# A minibinder against a Nocardiaceae HNH endonuclease motif protein

The target was an HNH endonuclease signature motif containing protein from Nocardiaceae, possibly a single domain of it.

Target sequence: RIACDCHLTPIVMDDGVPLNLGRTSRTVSKKQRRALIARDHGCAFPGCGAPPAHCEGHHITHWADGGPTDLDNLVLLCRYHHQLLHHSHWDVRIGADRHPWFTPPSTVDPYKKPIPANRRAGPHAA

Starting binder sequence: NRELRELWRELKYVVDQWQYGKMDSEDFNNEVERLYRKYKKDPEGKKLMKKVFYILDDIPQDQQDGPEGKEEFGRKLEELRNQ

In silico complex, binder last:
């Protein structure tokens, strides 16, 4: 396994661990948004270049379905891919590497091989 | 379903307060979460509140404080009520 996720630097690790809100709030906090930007760099969907300014936090397991407002249940997505995940059979999870992985529906890939999220920021304004 | 009728009544009140500017969006989101917790043990109430949260997620967060987002939410909620 990859050792501890130390390259996700102190901005993810607050000593008070206030970043994970659990079920106490549905709304992603400003600190959580900052952590998502540091991890995801913008829209995490493979091949998308949307910058953070066009992105929102997306609950992997929807809050209404019991999903916590925690970093391992959140992924940064642009509006288009946020709706794609809402209204399609694409799935996403945070892998053991603490980064998002997207699973296509069988109509897109009959083997449903998970695809890693973008790991580098796309060109800003580009 | 008596629980569902009461939920609709409470939801209507909260949405009206928000739409007419008597409740800010932070308080609105807190009230919607409270209704979910209050009614989630009733299967029909839980089903309704899940749809409400999905409608809210379809509205960009930066528009939920403005008249366009509030109007869109109201329209989608009314469509849901008429089903």
């Amino acid at each position: 396994r990859i050792a501890c996720d130390c390259h996700l630097t102190p901005i993810v690790m607050d000593d008070g661990v206030p970043l994970n809100l659990g079920r106490t709030s549905r709304t992603v906090s400003k600190k959580q948004r900052r952590a998502l930007i540091a991890r995801d760099h913008g829209c995490a969907f493979p091949g998308c270049g949307a910058p953070p300014a066009h992105c929102e936090g997306h609950h992997i397991t929807h809050w209404a379905d019991g999903g916590p407002t925690d970093l391992d249940n959140l992924v940064l997505l642009c509006r288009y891919h946020h709706q794609l995940l809402h209204h399609s059979h694409w799935d996403v999870r945070i892998g053991a590497d603490r980064h998002p992985w997207f699973t296509p529906p069988s109509t897109v890939d009959p083997y449903k091989k998970p695809i890693p999220a973008n790991r580098r920021a796309g060109p800003h304004a580009a | 379903n008596r629980e569902l009728r009461e939920l609709w009544r409470e939801l209507k009140y909260v949405v009206d307060q928000w739409q007419y500017g008597k409740m800010d969006s932070e308080d609105f989101n807190n009230e919607v979460e409270r209704l979910y917790r209050k009614y989630k043990k009733d299967p029909e109430g839980k089903k309704l509140m899940k749809k409400v949260f999905y409608i809210l997620d379809d509205i960009p967060q930066d528009q939920q404080d403005g008249p366009e987002g509030k109007e869109e939410f109201g329209r989608k909620l009314e469509e849901l009520r008429n089903q």

Every structure and effect described here was predicted by a model, and none was tested at the bench.

## Helices 2 and 3 and the loop beyond

The first round changed the binder's tyrosine 54 to proline and proline 60 to arginine. Tyr54, in helix 3, had rested against target His62 and His86 and hydrogen-bonded to target Asp65, while Pro60, in the following loop, lay on target Arg79. The predicted verdict was a heavy loss, with no reliable binding orientation. Proline could have disrupted the helix, and arginine could have repelled Arg79. The starting design remained the parent sequence, which changed only when a variant bettered it.

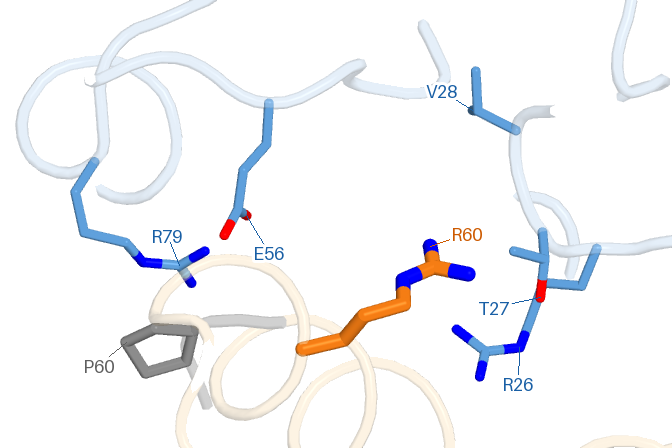
Proline 60 to arginine, overlaid on the parent's pose near target Glu56 and Arg79, with the old side chain gray, the new one orange and target residues blue. Here and below, any dashes link polar atoms that lie close in one sampled model; the text follows the consensus of the predictions, so the two can differ.

Next came asparagine 29 to valine, glutamate 33 to proline and aspartate 57 to glutamate. All three original residues had made polar contacts with target Arg26; Glu33 also touched target Trp63, and Asp57 target His62, Arg79 and His86. Modelled binding worsened sharply, and the binder could not be placed with confidence. A proline within helix 2 was an obvious suspect, though it was not tested alone.

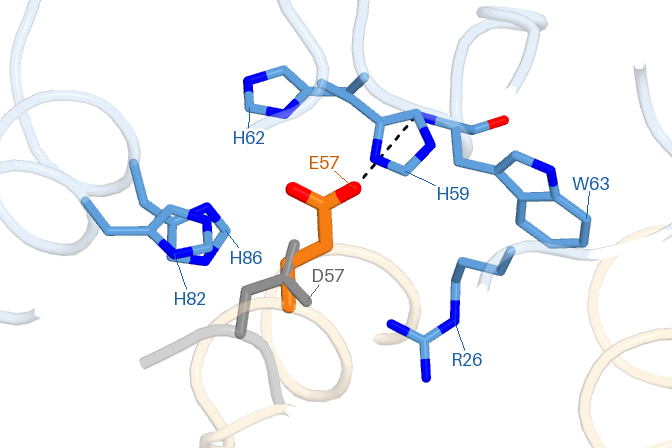
Aspartate 57 to glutamate, among target Arg26, His62, His82 and His86.

The third round paired glutamate 33 to aspartate with phenylalanine 53 to isoleucine. Both old side chains had leaned on target Arg26 and Trp63, with Glu33 hydrogen-bonding to the arginine's backbone and Phe53 reaching target Ala64. With these substitutions present, predicted binding appeared enhanced, and both were carried forward. Asp33 formed a salt bridge with Arg26 and Ile53 kept the ring's packing partners, although binder Asp57 no longer packed against target His86. The shorter acid may have placed its charge better, but either substitution could have supplied the gain.

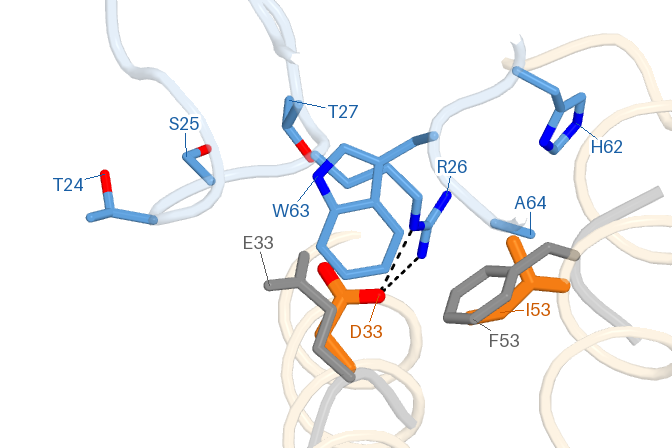
Phenylalanine 53 to isoleucine and glutamate 33 to aspartate, beside target Arg26, Trp63 and Ala64.

The following round changed aspartate 27 to threonine, arginine 37 to phenylalanine and aspartate 58 to glutamate. Asp27 had no persistent partner, Arg37 hydrogen-bonded to the backbone of target Arg23, and Asp58 only grazed target Arg79, Gln83, His86 and His87. The complex was expected to form more readily, and all three entered the parent sequence. Phe37 settled on target Trp63, Glu58 hydrogen-bonded to Gln83, and binder Tyr54 picked up target Ala64, while Thr27 stayed out of contact. Aromatic packing and a longer reach to the target helix were both plausible contributors.

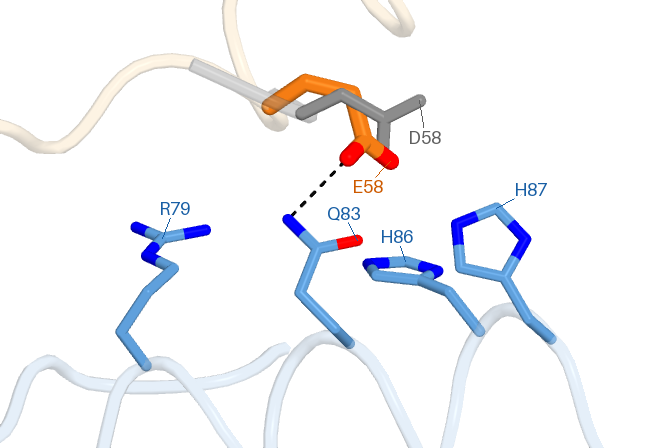
Aspartate 58 to glutamate, facing target Arg79, Gln83, His86 and His87.

Round five combined aspartate 33 to tryptophan, leucine 56 to tyrosine and glutamate 58 to histidine. Asp33 had paired with target Arg26, Leu56 brushed that arginine, and Glu58 bonded to target Gln83. The model suggested that affinity was far lower than before and offered no dependable complex. Trading the salt-bridging acid for a bulky indole may have mattered, as may the other new rings. The parent sequence stood.

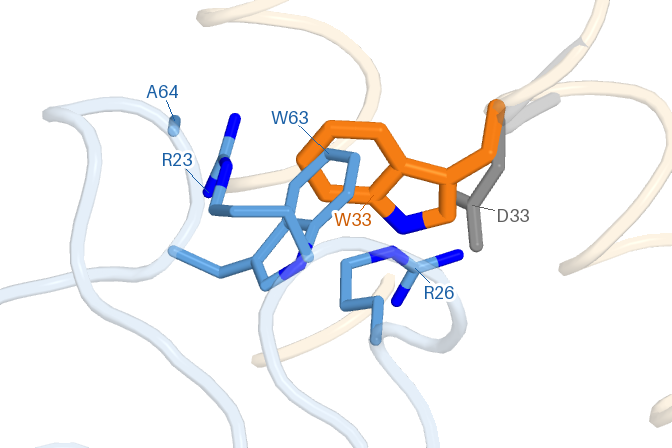
Aspartate 33 to tryptophan, overlaid on the parent's pose near target Arg23, Arg26, Trp63 and Ala64.

## Around target His62, Trp63 and Arg79

Tyrosine 54 to glutamate was then tried alone. The ring had covered target His62 and Ala64 and offered its hydroxyl to target Asp65. In this variant the binder's predicted hold was weaker, and it was set aside. Glu54 lay against target His62 and His86 but lost the Asp65 bond. Binder Asp57 left His62 for a salt bridge with target Arg26, and binder Glu72 paired with target Arg79, without making up the difference. Probably a carboxylate suited the neighbourhood of Asp65 poorly, being both negative and unable to donate the hydrogen bond.

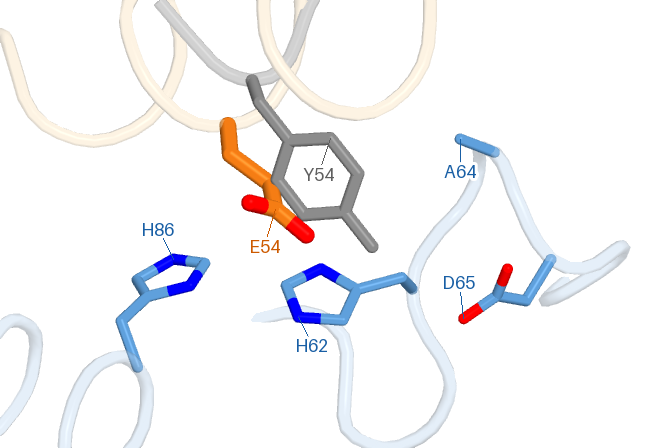
Tyrosine 54 to glutamate, with target His62, Ala64, Asp65 and His86.

The seventh round took asparagine 29 to threonine, isoleucine 53 to valine and proline 60 to lysine. Asn29 had bonded to target Arg26, Ile53 sat on target Trp63 and Ala64, and Pro60 on target Arg79. The computed verdict was a large loss, and nothing was kept. With no trustworthy structure, I could only suspect shortened reach at 29 and 53, or a positive charge beside Arg79.

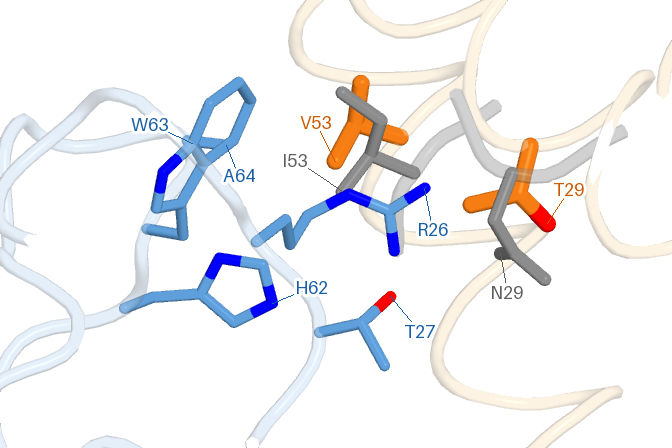
Isoleucine 53 to valine and asparagine 29 to threonine, near target Arg26, Trp63 and Ala64.

Glutamate 58 to lysine and proline 60 to leucine followed, replacing the partners of target Gln83 and Arg79, respectively. The consequence was much worse predicted binding, and the pair was dropped. No convincing arrangement emerged. Reversing a charge near Arg79 and freeing the backbone that proline had restrained were both possible causes.

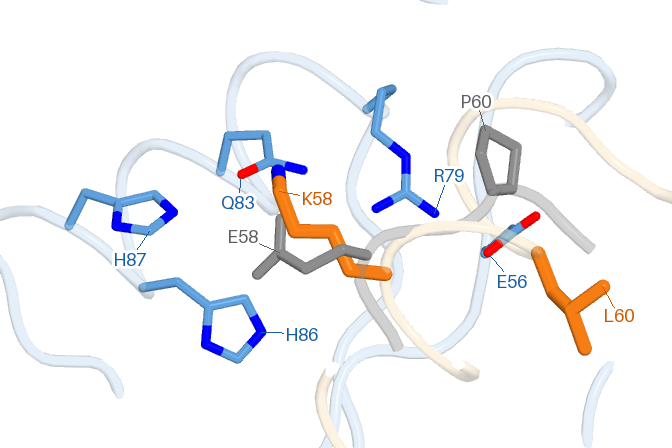
Glutamate 58 to lysine and proline 60 to leucine, overlaid on the parent's pose by target Arg79, Gln83 and His87.

Round nine changed aspartate 33 to glutamate and aspartate 57 to leucine. Asp33 had engaged target Arg26 and Trp63, while Asp57 hydrogen-bonded to target His62, His82 and His86 and, through its backbone, to target Arg79. Binding appeared greatly diminished in the model, which found no secure placement, and the variant was discarded. Since the starting design had docked with Glu33, the likelier culprit was leucine, whose side chain cannot hydrogen-bond to histidines.

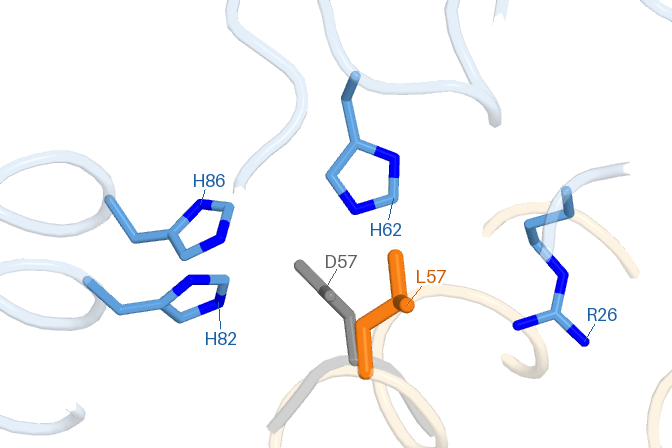
Aspartate 57 to leucine, overlaid on the parent's pose among target Arg26, His62, His82 and His86.

Aspartate 33 to glutamate was next combined with proline 60 to lysine, altering the salt bridge to target Arg26 and the packing against target Arg79. The complex was predicted to form far less readily, so neither was adopted. Its geometry was too uncertain to read. Lys60 had now featured in two poor variants, which was consistent with repulsion from Arg79 but did not isolate it.

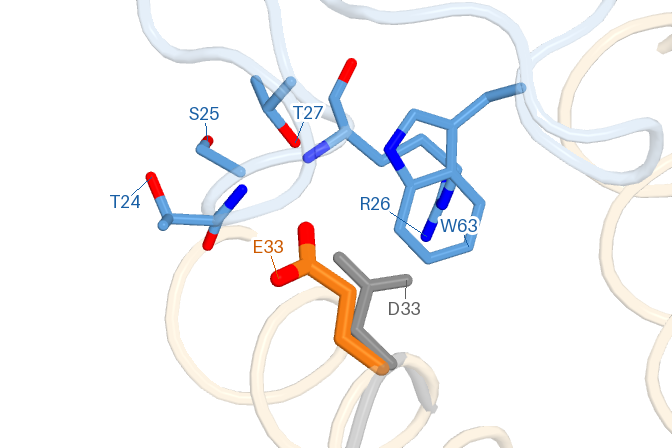
Aspartate 33 to glutamate, overlaid on the parent's pose near target Ser25, Arg26 and Trp63.

The eleventh round brought aspartate 33 to valine and tyrosine 54 to histidine. The acid had contacted target Arg26 and Trp63, and the tyrosine target His62, Ala64 and Asp65. The model put affinity far below that of the parent sequence and settled on no binding mode. Valine could not preserve the salt bridge, and histidine may have fallen short of Asp65.

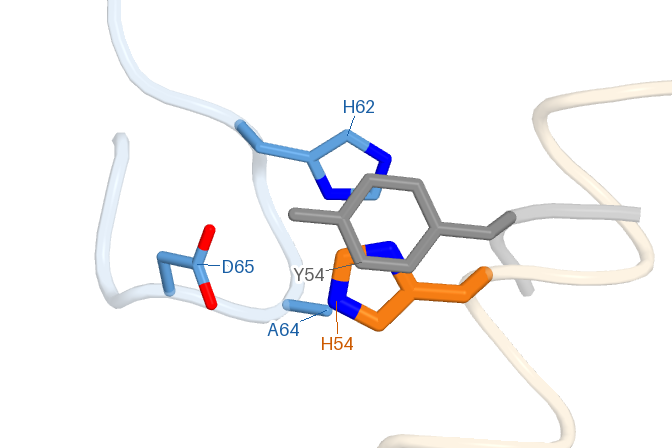
Tyrosine 54 to histidine, beside target His62, Ala64 and Asp65.

Then came tyrosine 36 to histidine, tyrosine 54 to glutamate and leucine 56 to isoleucine. Tyr36 had lain against target Trp63, Tyr54 spanned target His62, Ala64 and Asp65, and Leu56 skimmed target Arg26. This variant's computed hold was much weaker, with no credible docking, and it too was left behind. Glu54 alone had done less harm, suggesting that one or both of its companions added to the damage.

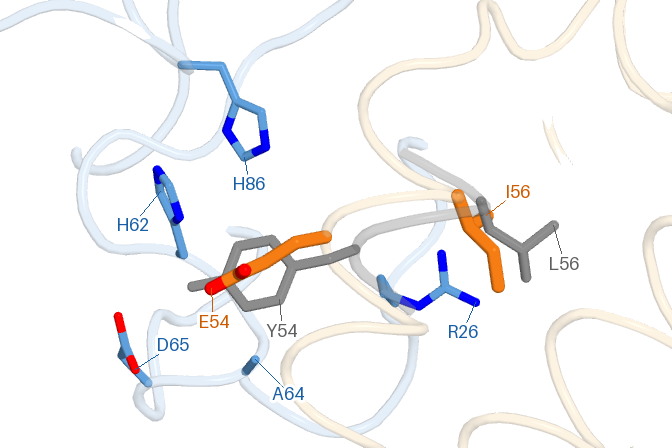
Tyrosine 54 to glutamate and leucine 56 to isoleucine, with target Arg26, His62, Asp65 and His86.

## Beside target Arg26 and Gln83

Round thirteen changed only valine 32 to leucine, at a helix 2 position in glancing contact with target Arg26. The predicted verdict was a gain, and Leu32 joined the parent sequence. It still only brushed the arginine, but binder Tyr36, a turn away, gained a hydrogen bond to the backbone of target Ala64. Leucine favors helices more than valine does, so the benefit may have come indirectly, through a better-seated helix.

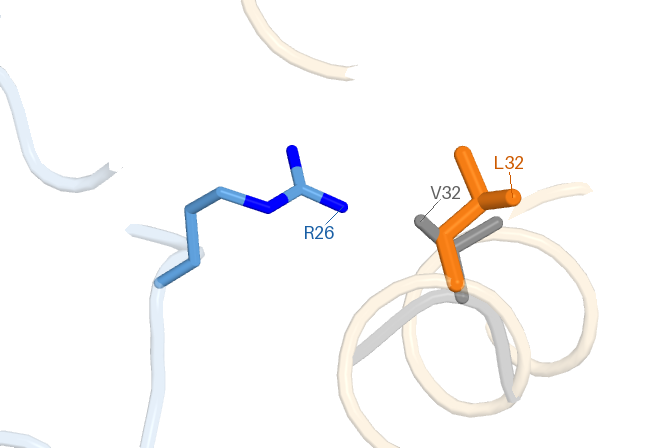
Valine 32 to leucine, next to target Arg26.

The next pair was aspartate 33 to glutamine and isoleucine 59 to lysine. Asp33 had held target Arg26 and Trp63, whereas Ile59 scarcely met target Arg79. Modelled binding worsened greatly, and the pair was rejected. Gln33 bonded to the backbone of target Thr24 and Arg26 and lay against target Ser25 and Trp63, while Lys59 grazed target His82. Binder Asp57 took over the Arg26 salt bridge but lost its backbone bond to Arg79, and binder Asn29 and Ile53 each lost a contact with Arg26. Losing the charge at 33 may have unsettled this region, though the lysine could share the blame.

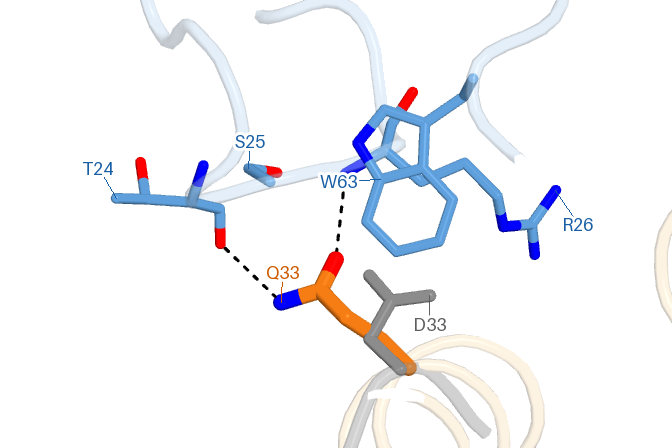
Aspartate 33 to glutamine, with target Thr24, Ser25, Arg26 and Trp63.

Glutamate 58 to tyrosine replaced a side chain that by now hydrogen-bonded to target Gln83 and His87. In its presence, predicted binding appeared severely diminished, so Glu58 stayed. The ring lay against both residues, but only its backbone bonded to Gln83, and binder Asp57 lost its backbone bond to target Arg79. This site seemed to prefer a flexible hydrogen-bond acceptor to aromatic bulk.

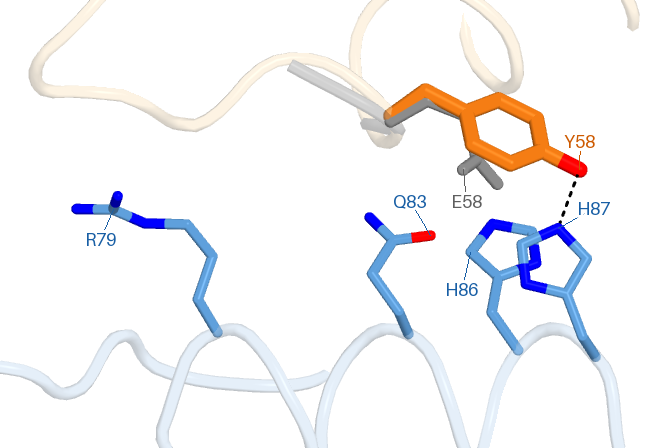
Glutamate 58 to tyrosine, facing target Arg79, Gln83, His86 and His87.

## The periphery, the histidines and the flanking arginines

Round sixteen changed valine 15 to alanine in helix 1, along with lysine 22 to arginine and lysine 40 to glutamate in loops. None had lasting contact with the target. The complex was expected to form more readily, and all three were carried forward. The new residues also stayed clear, but binder Asp33 gained a bond to the backbone of target Arg26, and binder Phe37 reached target Arg23. Direct contacts did not explain the result; a shift in helix packing or overall charge might have.

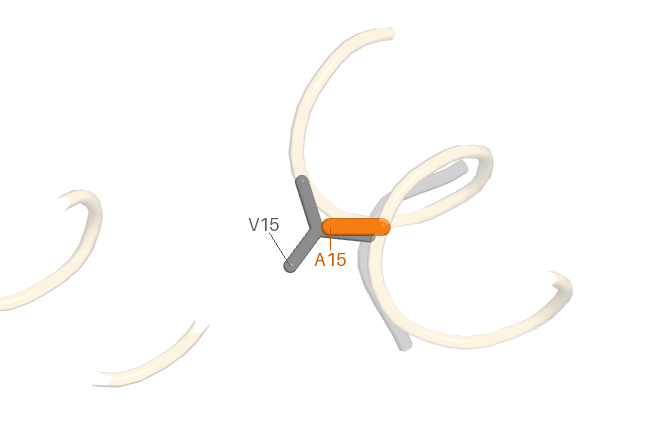
Valine 15 to alanine, with no target residue near enough to be drawn.

Aspartate 57 to asparagine then altered the residue that bonded to target His62, His82 and His86 and, by its backbone, to target Arg79. The model suggested that this left affinity lower than before, and the parent sequence was retained. Asn57 kept His62 and His86 but lost His82 and Arg79, and binder Phe37 slipped off target Arg23. Because the amide is nearly the same size as the acid, the histidine cluster apparently favored the carboxylate itself.

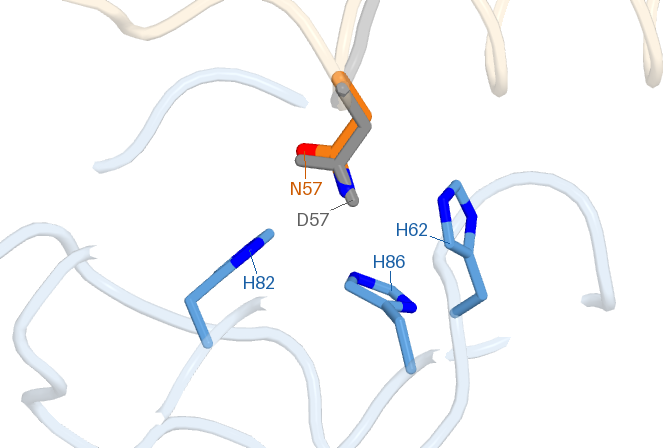
Aspartate 57 to asparagine, among target His62, His82 and His86.

Arginine 22 to lysine came with proline 60 to alanine. Arg22 had no steady target partner, and Pro60 rested on target Arg79. The variant's predicted hold was weaker, and it was not kept. Ala60 lost contact, and binder Asp33 and Asp57 lost hydrogen bonds to target Arg26 and Arg79, respectively, although binder Asp62 gained a salt bridge to the latter. The proline's packing and rigidity seemed the likelier loss, but position 22 could not be excluded.

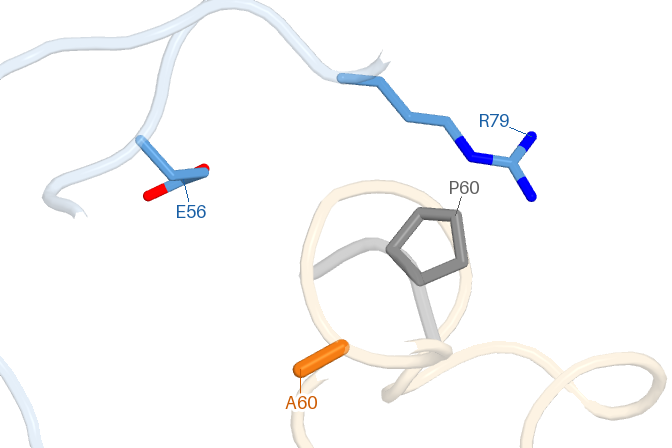
Proline 60 to alanine, near target Glu56 and Arg79.

Asparagine 29 to methionine changed a residue that had bonded to target Arg26 through both side chain and backbone. The computed verdict was a large loss, and Asn29 stayed. Met29 kept only the backbone bond, while binder Asp33 lost its bond to the Arg26 backbone and binder Asp57 its bond to target Arg79. The amide probably helped position the arginine, and with it the wider interface.

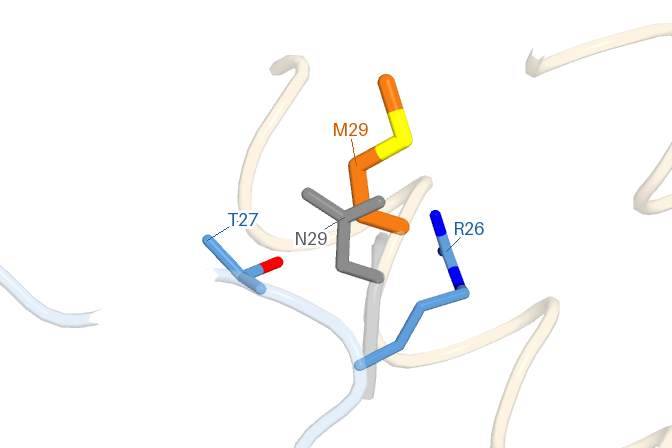
Asparagine 29 to methionine, beside target Arg26 and Thr27.

## The interface as a whole

The best design came from round sixteen and was predicted to bind far better than the start, with a confidently modelled interface. It carried Ala15, Arg22, Thr27, Leu32, Asp33, Phe37, Glu40, Ile53 and Glu58.

Final binder sequence: NRELRELWRELKYVADQWQYGRMDSETFNNELDRLYFKYEKDPEGKKLMKKVIYILDEIPQDQQDGPEGKEEFGRKLEELRNQ

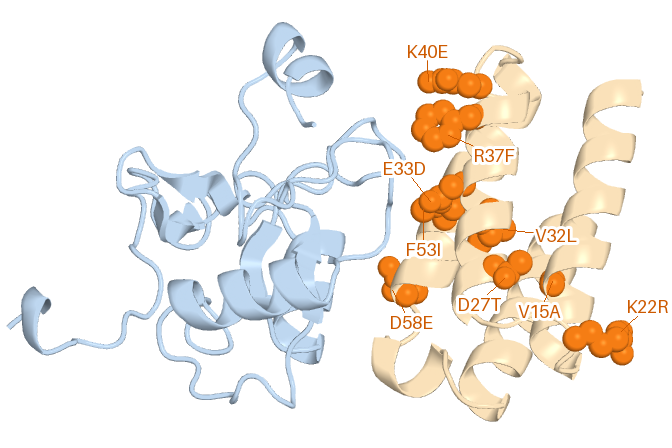
The whole final complex, with the target pale blue, the binder pale orange and side chains that differ from the start as orange spheres.

The predictions favored a binder that met target Arg26 with short polar side chains, an amide at 29 and aspartate at 33, and covered target Trp63 and Ala64 with aromatic or aliphatic ones at 36, 37 and 53. Target Asp65 was served by a lysine at 50 and a tyrosine at 54. Further along, they favored aspartate at 57 for target His62, His82 and His86, glutamate at 58 for target Gln83 and His87, and proline at 60 against target Arg79, with binder Gln61 contacting target Glu56. Substitutions at or beyond the edge of the interface, such as leucine at 32, could also help.

The clearest things to avoid, each tested alone, were methionine at 29, glutamate at 54, a neutral amide at 57 and tyrosine at 58. Less certainly, because they came only in combinations, the predictions also disfavored prolines within the contact helices, losing the acid at 33, replacing Pro60, and positive charges at 58 to 60, near target Arg79.